A leucine on a helix of the target, a metal-dependent transcriptional regulator from Oscillospiraceae, is the landmark of this site: the starting nanobody surrounds it with framework and CDR2 side chains. Every structure and binding outcome here is computed, and none has been measured.

Target sequence: MLSSSSTRYLLAIYELSNGGAAVRSVDIANLLQVSRASVVKCLKKLVEEGLIQKEYYGNVQFMPLGVREANRIYTEYTLLFTYFSQCLRLSTASARNDAIAALCYFSEEGKEVLMQRALKNAGCASPNRI

Starting nanobody (VHH): QVQLVESGGGLVQAGGSLRLSCAASGRTSSINVMAWFRRAPGKEREFVAAILLFGGRTYYTDSVKGRFTISRDHAKNTVSLQMNSLRPEDTAVYYCAALPVDRPTLEYSRSWGQGTRVTVSA

Folding the sequences together gives this model.
Amino acid sequence: MLSSSSTRYLLAIYELSNGGAAVRSVDIANLLQVSRASVVKCLKKLVEEGLIQKEYYGNVQFMPLGVREANRIYTEYTLLFTYFSQCLRLSTASARNDAIAALCYFSEEGKEVLMQRALKNAGCASPNRI
Amino acid sequence: QVQLVESGGGLVQAGGSLRLSCAASGRTSSINVMAWFRRAPGKEREFVAAILLFGGRTYYTDSVKGRFTISRDHAKNTVSLQMNSLRPEDTAVYYCAALPVDRPTLEYSRSWGQGTRVTVSA
């Protein structure tokens, strides 16, 4: 359903909105290291899909469907990050990069297996961490 | 910010059933995953079941598939674990866990309070 690009943008918007912060096109462009024109094009697609809306001052807000999709995407990202960081013992920076790559480009089957392993492995972590 | 309270444990004979509940309070709107873990005597804590609260996907460790069912009551912020066909190997303290969305770190956030004890006699 969602493209790799739409998935990456929804994750970026979700992370930038942490704590209720306003999300602007420039913030997305800076986080993703893409042109402002590329951001405008992708945001227009997300508006057309009913996932976000643009407010009066150009701030981006999730629509209800967008909230559900962003929460799902972030949950998958978190489980994939857990897999790379805890199962494969990668550094935080590498685990983030690889989790984003898996989130955006892996098959659903591949992500499912990795997420299951993350859940199972979390139970074997130290007593102060699952 | 999130408090989890487990209940429903007890003593049951093999083949019997129990239903565990986990009630979440506090900042529950940020929770993406709820899960059950268990710790058997002399063993490490292990994963039992999880439910992804957005999309409803469920996961089970192999030894409980077909016998245990995790479910959610969205209106009450509770997650249940229906345990059927219980075996002595299921004897453990069962713990509820949650992953809050609002944390900047990417680690599970969970409660390891007392849990709820399940004892399955032969």

Numbering runs sequentially along each chain, without an antibody scheme. The leucine, target Leu119, meets binder Phe47, Ala50 and Tyr59, while CDR3 reaches target Tyr74, Thr78, Phe81 and the C-terminal tail. Each candidate is built on the running best, initially this starting design.

## Candidate 1

Problem: What does Tyr59Glu/Thr105Val do?

Solution: It performs about the same in silico and is not kept. In CDR2, Glu59 trades a hydrogen bond to target Glu112 for a like-charge encounter, but forms a salt bridge with target Lys120. In CDR3, Val105 settles against target Tyr77 and Phe81. The pose shifts, and gains may offset losses.

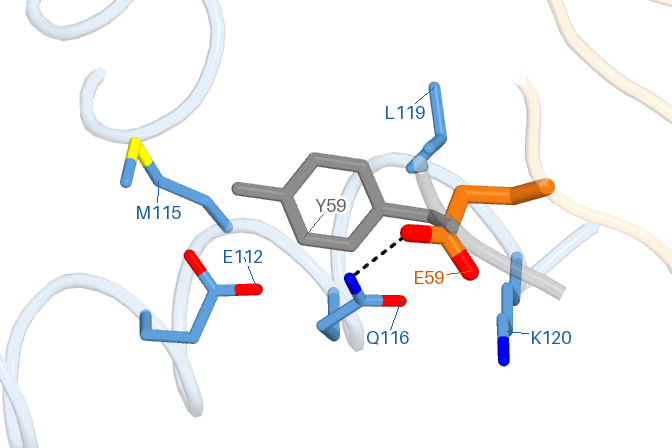
Tyr59Glu near target Glu112, Gln116, Leu119 and Lys120, with the old side chain gray, the new one orange and target residues blue. Throughout, dashed lines are the polar contacts of just the one model drawn; the text follows the consensus of the predictions, so the two can differ.

## Candidate 2

Problem: How does Asn32Val/Tyr59Trp fare?

Solution: It is a poorer predicted binder. The edits replace side chains that hydrogen-bond to target Thr75 and Glu112, respectively. No reliable pose emerges, so the new contacts are unknown.

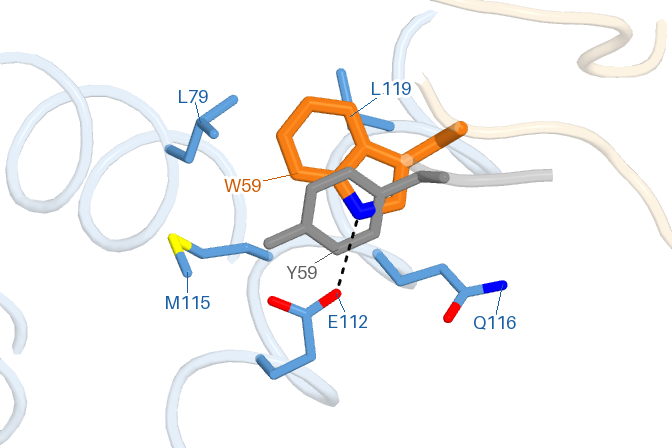
Tyr59Trp with target Glu112, Met115, Gln116 and Leu119.

## Candidate 3

Problem: What follows from Phe54Met/Val101Ile?

Solution: The modelled interface deteriorates. Met54 in CDR2 still rests on target Asn71, and Ile101 in CDR3 reaches target Thr78 as well as Tyr74. These contacts do not explain the decline.

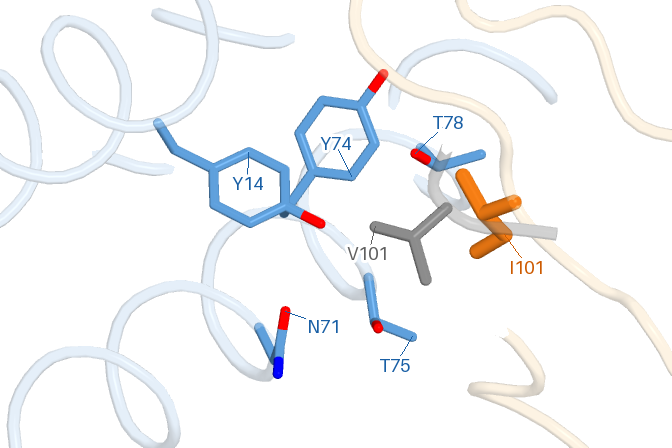
Val101Ile beside target Tyr74, Thr75 and Thr78.

## Candidate 4

Problem: How does Val101Ile/Tyr108Thr compare with the running best?

Solution: It underperforms in silico. Ile101 stays on target Tyr74, while CDR3 position 108 loses a glancing touch with target Leu79. Both Ile101 candidates fall behind, which casts suspicion on that edit, though neither isolates it.

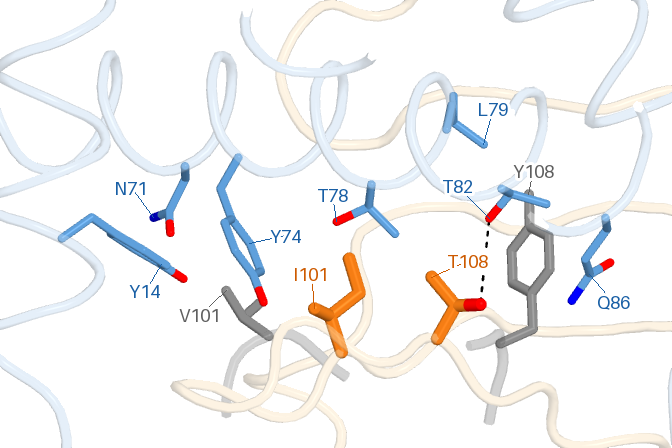
Val101Ile/Tyr108Thr with target Tyr74, Thr78, Leu79 and Thr82.

## Candidate 5

Problem: What is the effect of Phe54Asn/Arg103Lys?

Solution: The result is a poorer predicted binder. Asn54 still meets target Asn71. In CDR3, Lys103 lies against target Tyr14 and Tyr74, but lacks the hydrogen bond that Arg103's backbone makes to the latter. The pose shifts and binder Val101 leaves target Tyr74, so a looser hold on this ring may be the cost.

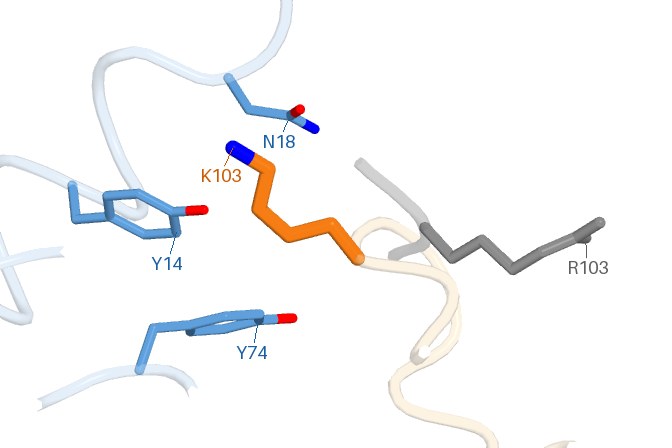
Arg103Lys near target Tyr14, Asn18 and Tyr74.

## Candidate 6

Problem: What happens with Val33Leu/Leu106Met?

Solution: This pair underperforms in silico. Beforehand, Val33 in CDR1 grazes target Thr75 and Leu106 in CDR3 leans on target Phe81. Both replacements remain hydrophobic, but the new pose is too uncertain to offer an explanation.

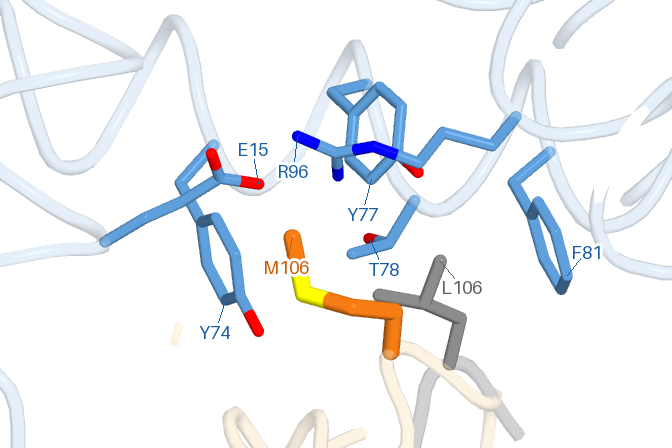
Leu106Met with target Tyr74, Tyr77 and Phe81.

## Candidate 7

Problem: How does the design respond to Leu52Trp/Tyr59Lys?

Solution: The modelled interface deteriorates sharply, and the binder cannot be placed with confidence. Leu52 in CDR2 only brushes target Thr75 and Leu79, yet tryptophan may be too bulky there. Lys59 also removes the ring lying against target Glu112, Gln116 and Leu119. Either edit could be responsible.

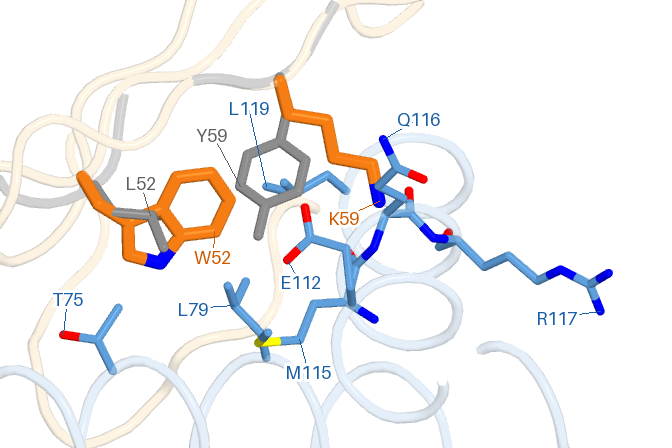
Leu52Trp/Tyr59Lys laid onto the earlier design's pose, near target Thr75, Leu79, Glu112 and Leu119.

## Candidate 8

Problem: Where does Phe54Ser/Leu99Gln land?

Solution: Predicted binding is about level, and the start remains the running best. Ser54 keeps contact with target Asn71 and adds a hydrogen bond to the backbone of target Arg72. In CDR3, Gln99 gives up packing on target Thr78. The two effects may cancel.

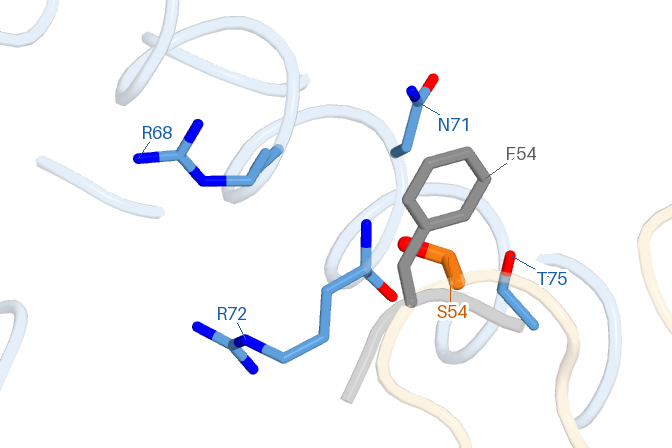
Phe54Ser beside target Asn71 and Arg72.

## Candidate 9

Problem: What does Leu106Thr/Arg110Trp do?

Solution: The modelled interface improves greatly, and both edits enter the running best. In CDR3, Arg110 holds the target's tail at Arg129 and Ile130, whereas Trp110 lies against target Leu79, Leu119 and Ala122. Thr106 only skims target Phe81 and Thr92. The pose shifts, bringing binder Tyr59 onto target Met115 and binder Arg39 to target Ile130. Covering a hydrophobic patch with a broad indole ring is the likeliest benefit, although the edits are not tested apart.

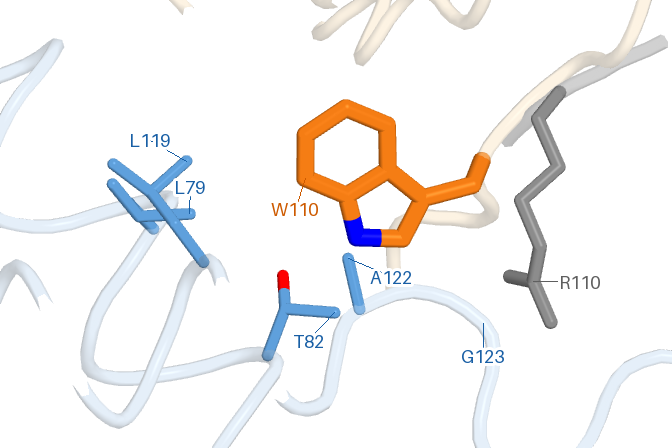
Arg110Trp with target Leu79, Leu119 and Ala122, the old binder laid onto the new pose.

## Candidate 10

Problem: How does Leu52Gln/Val101Tyr fare?

Solution: It is a far poorer predicted binder. Gln52 stays on target Thr75, and Tyr101 exchanges target Thr78 for Tyr14 and Tyr74. Despite new polar contacts elsewhere, binder Tyr59 loses target Met115 and binder Leu99 moves from target Leu79 to Thr78. Lost hydrophobic packing or a polar group at position 52 may be to blame.

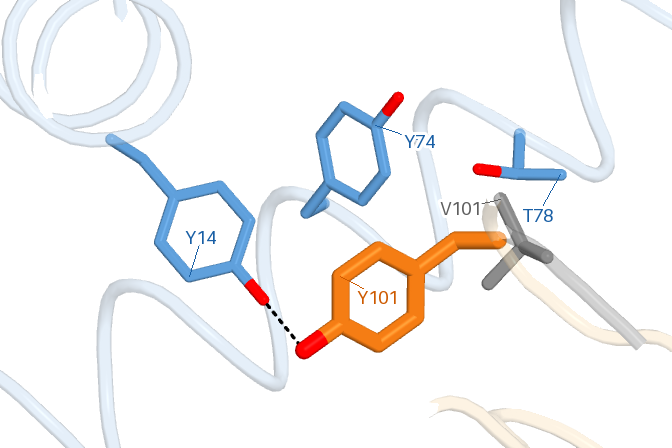
Val101Tyr near target Tyr14, Tyr74 and Thr78.

## Candidate 11

Problem: What follows from Asn32Ser/Arg103Glu?

Solution: The candidate underperforms in silico. Ser32 in CDR1 preserves contact with target Thr75. In the running best, Arg103 lies along target Tyr14 and Asn18 and hydrogen-bonds to the Tyr14 backbone; Glu103 scarcely reaches the target. The shorter acidic side chain cannot donate that bond, which plausibly contributes.

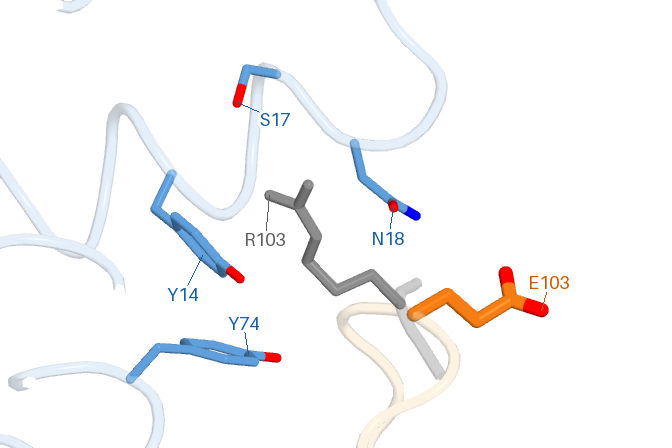
Arg103Glu with target Tyr14, Ser17, Asn18 and Tyr74.

## Candidate 12

Problem: What is the effect of Gly55Ala/Tyr59Lys?

Solution: The modelled interface deteriorates markedly. Ala55 in CDR2 loses a faint contact with target Arg72. Lys59 forms a salt bridge with target Glu112 and keeps Leu119 but leaves Met115, and the framework contacts rearrange. Both Lys59 candidates fall far behind, suggesting that a positive charge is no substitute for the ring, though losing glycine's flexibility could also matter.

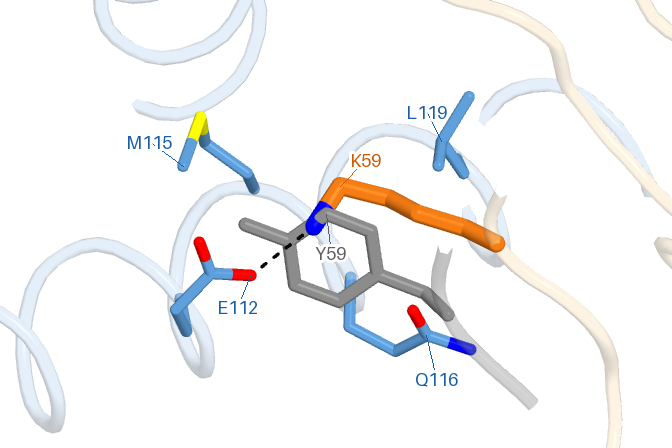
Tyr59Lys beside target Glu112, Met115 and Leu119.

## Candidate 13

Problem: Where does Thr106Trp/Tyr108Gln land?

Solution: It roughly ties in silico and is not carried forward. Trp106 finds no stable partner. Gln108 retains target Thr78 but drops the tyrosine's contacts with target Tyr74, Phe81 and Gln86, while binder Leu99 gains target Thr78. Tyr108 therefore appears replaceable.

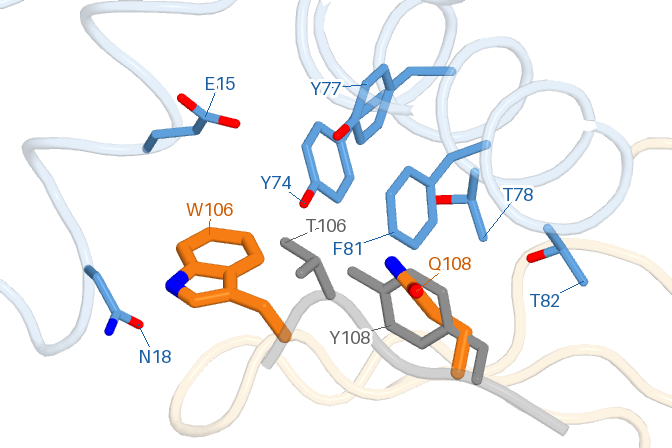
Thr106Trp/Tyr108Gln with target Tyr74, Thr78 and Phe81.

## Candidate 14

Problem: What happens with Arg57Tyr/Pro104Asp?

Solution: A poorer predicted binder results. In CDR2, Tyr57 rests on target Arg72, and the arginine's salt bridge to target Glu112 disappears. In CDR3, Asp104 gains a hydrogen bond to target Asn18. That bond may not repay the loss of a charge pair and of proline's rigidity.

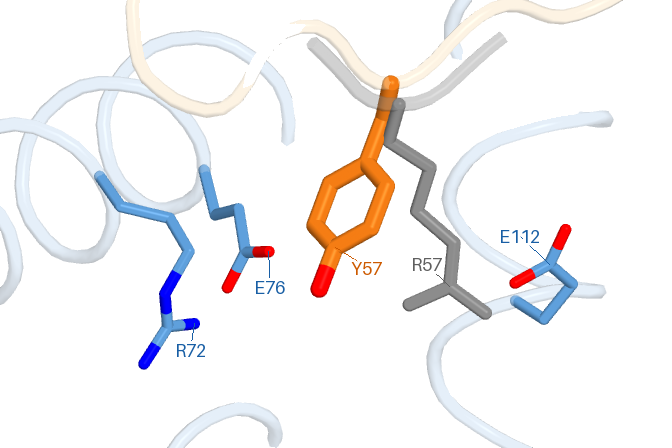
Arg57Tyr near target Arg72, Glu76 and Glu112.

## Candidate 15

Problem: How does the design respond to Phe54Leu/Arg103Val?

Solution: It underperforms by a wide margin in silico. Leu54 still touches target Asn71. Val103 keeps target Asn18 but loses both the packing and the backbone hydrogen bond at target Tyr14. Together with the lysine and glutamate candidates, this suggests a preference for arginine's reach and guanidinium group.

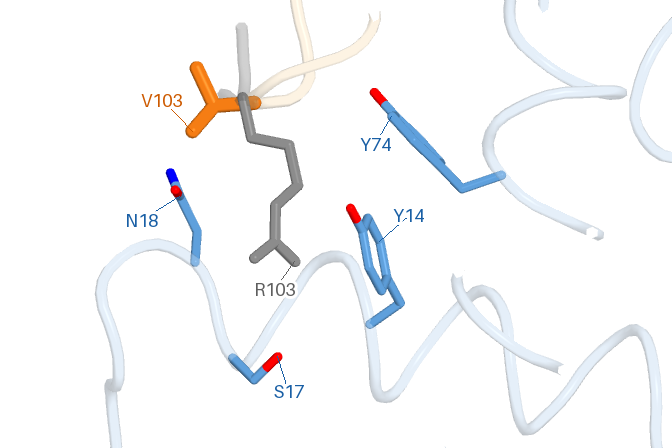
Arg103Val with target Tyr14, Ser17 and Asn18.

## Candidate 16

Problem: How does Val101Tyr/Tyr108Thr compare with the running best?

Solution: It is a better predicted binder and becomes the running best. Tyr101 covers target Tyr74 while keeping Thr78. Thr108 gives up the old ring's contacts, including target Tyr74 and Thr78, and sits on target Thr82. Binder Leu99 gains target Thr78 and Thr82, and binder Asn32 hydrogen-bonds to target Thr78.

Each edit also appears in a losing pair, in candidates 4 and 10. Shrinking position 108 may free room for a ring at 101, making their value depend on context.

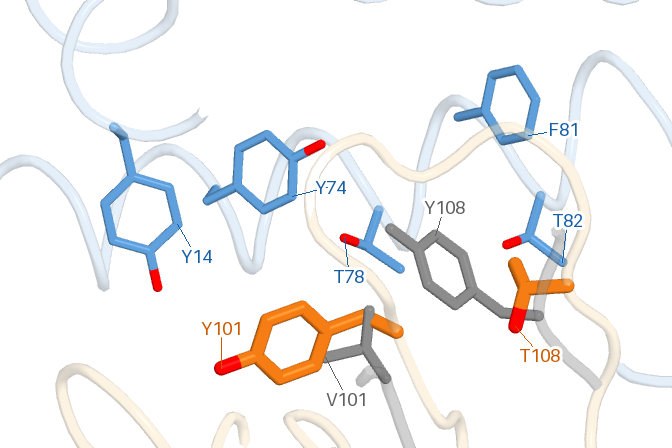
Val101Tyr/Tyr108Thr beside target Tyr74, Thr78, Phe81 and Thr82.

## Candidate 17

Problem: What does Tyr101Val/Thr106Gly do?

Solution: Predicted binding holds about steady, so the running best stays. Val101 still reaches target Tyr74 and Thr78, and Gly106 has only marginal contact. Hydrogen bonds from binder Asn32 to target Thr78 and from binder Thr105 to target Tyr74 vanish without evident cost. A ring at 101 seems dispensable in this setting.

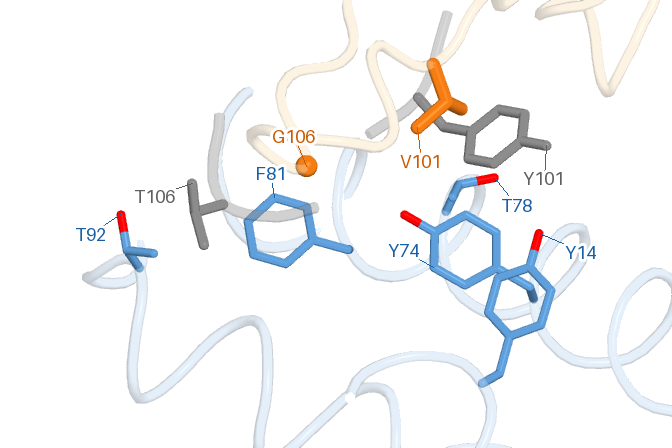
Tyr101Val/Thr106Gly with target Tyr74, Thr78, Phe81 and Thr92.

## Candidate 18

Problem: How does Leu99Asn/Thr106Tyr fare?

Solution: The modelled interface deteriorates severely. Leu99 nestles among target Thr78, Leu79 and Thr82, whereas Asn99 makes no lasting contact. Tyr106 hydrogen-bonds to target Glu15, which binder Pro104 no longer touches. Lost leucine packing is a plausible cause. Polar Gln99 is tolerated in candidate 8, perhaps because the leucine is less engaged in the starting pose.

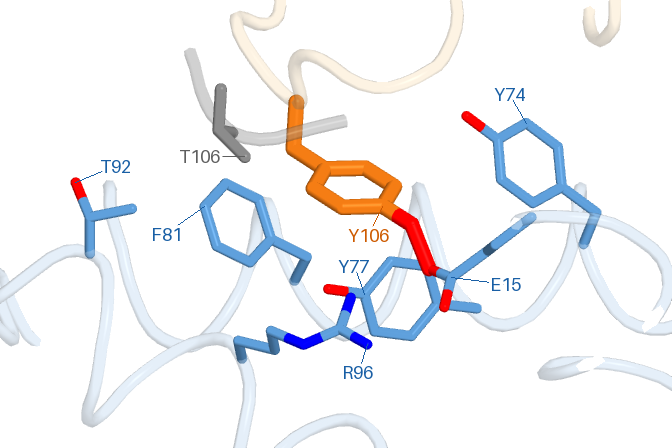
Thr106Tyr near target Glu15, Tyr74 and Phe81.

## What this target wants

The overall best is candidate 16, a far better predicted binder than the start, from which it differs by Val101Tyr/Leu106Thr/Tyr108Thr/Arg110Trp.

Final sequence: QVQLVESGGGLVQAGGSLRLSCAASGRTSSINVMAWFRRAPGKEREFVAAILLFGGRTYYTDSVKGRFTISRDHAKNTVSLQMNSLRPEDTAVYYCAALPYDRPTTETSWSWGQGTRVTVSA

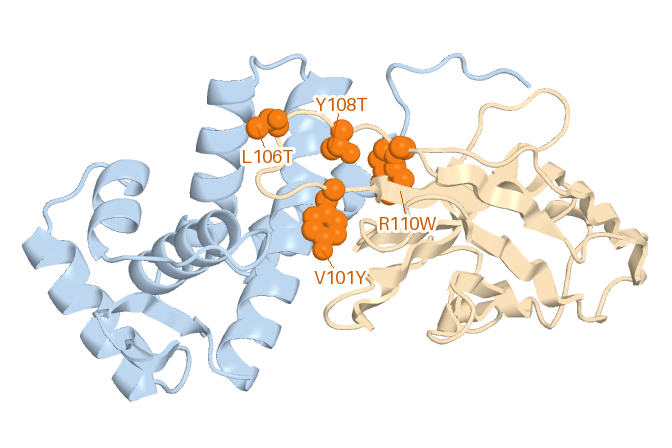
The whole final complex, with the target pale blue, the binder pale orange and side chains that differ from the start as orange spheres.

Because every candidate pairs two edits, preferences at single positions are inferences. The predictions favor hydrophobic cover around target Leu119, supplied by binder Phe47, Ala50, Tyr59 and Trp110, with the tryptophan also spanning target Leu79 and Ala122. Along the target helix from Tyr74 to Thr82, they favor leucine at binder position 99 and tyrosine or valine at 101, alongside a small threonine at 108. At the edges they favor arginines: binder Arg57 pairs with target Glu112, and binder Arg103 reaches target Tyr14, Ser17 and Asn18.

The predictions disfavor combinations that put lysine at binder position 59 or isoleucine at 101, replace Leu52 or either of those arginines, or swap a well-packed Leu99 for a short polar residue. They also caution against trading established packing for a new hydrogen bond or salt bridge, since several candidates gain one and still fall behind.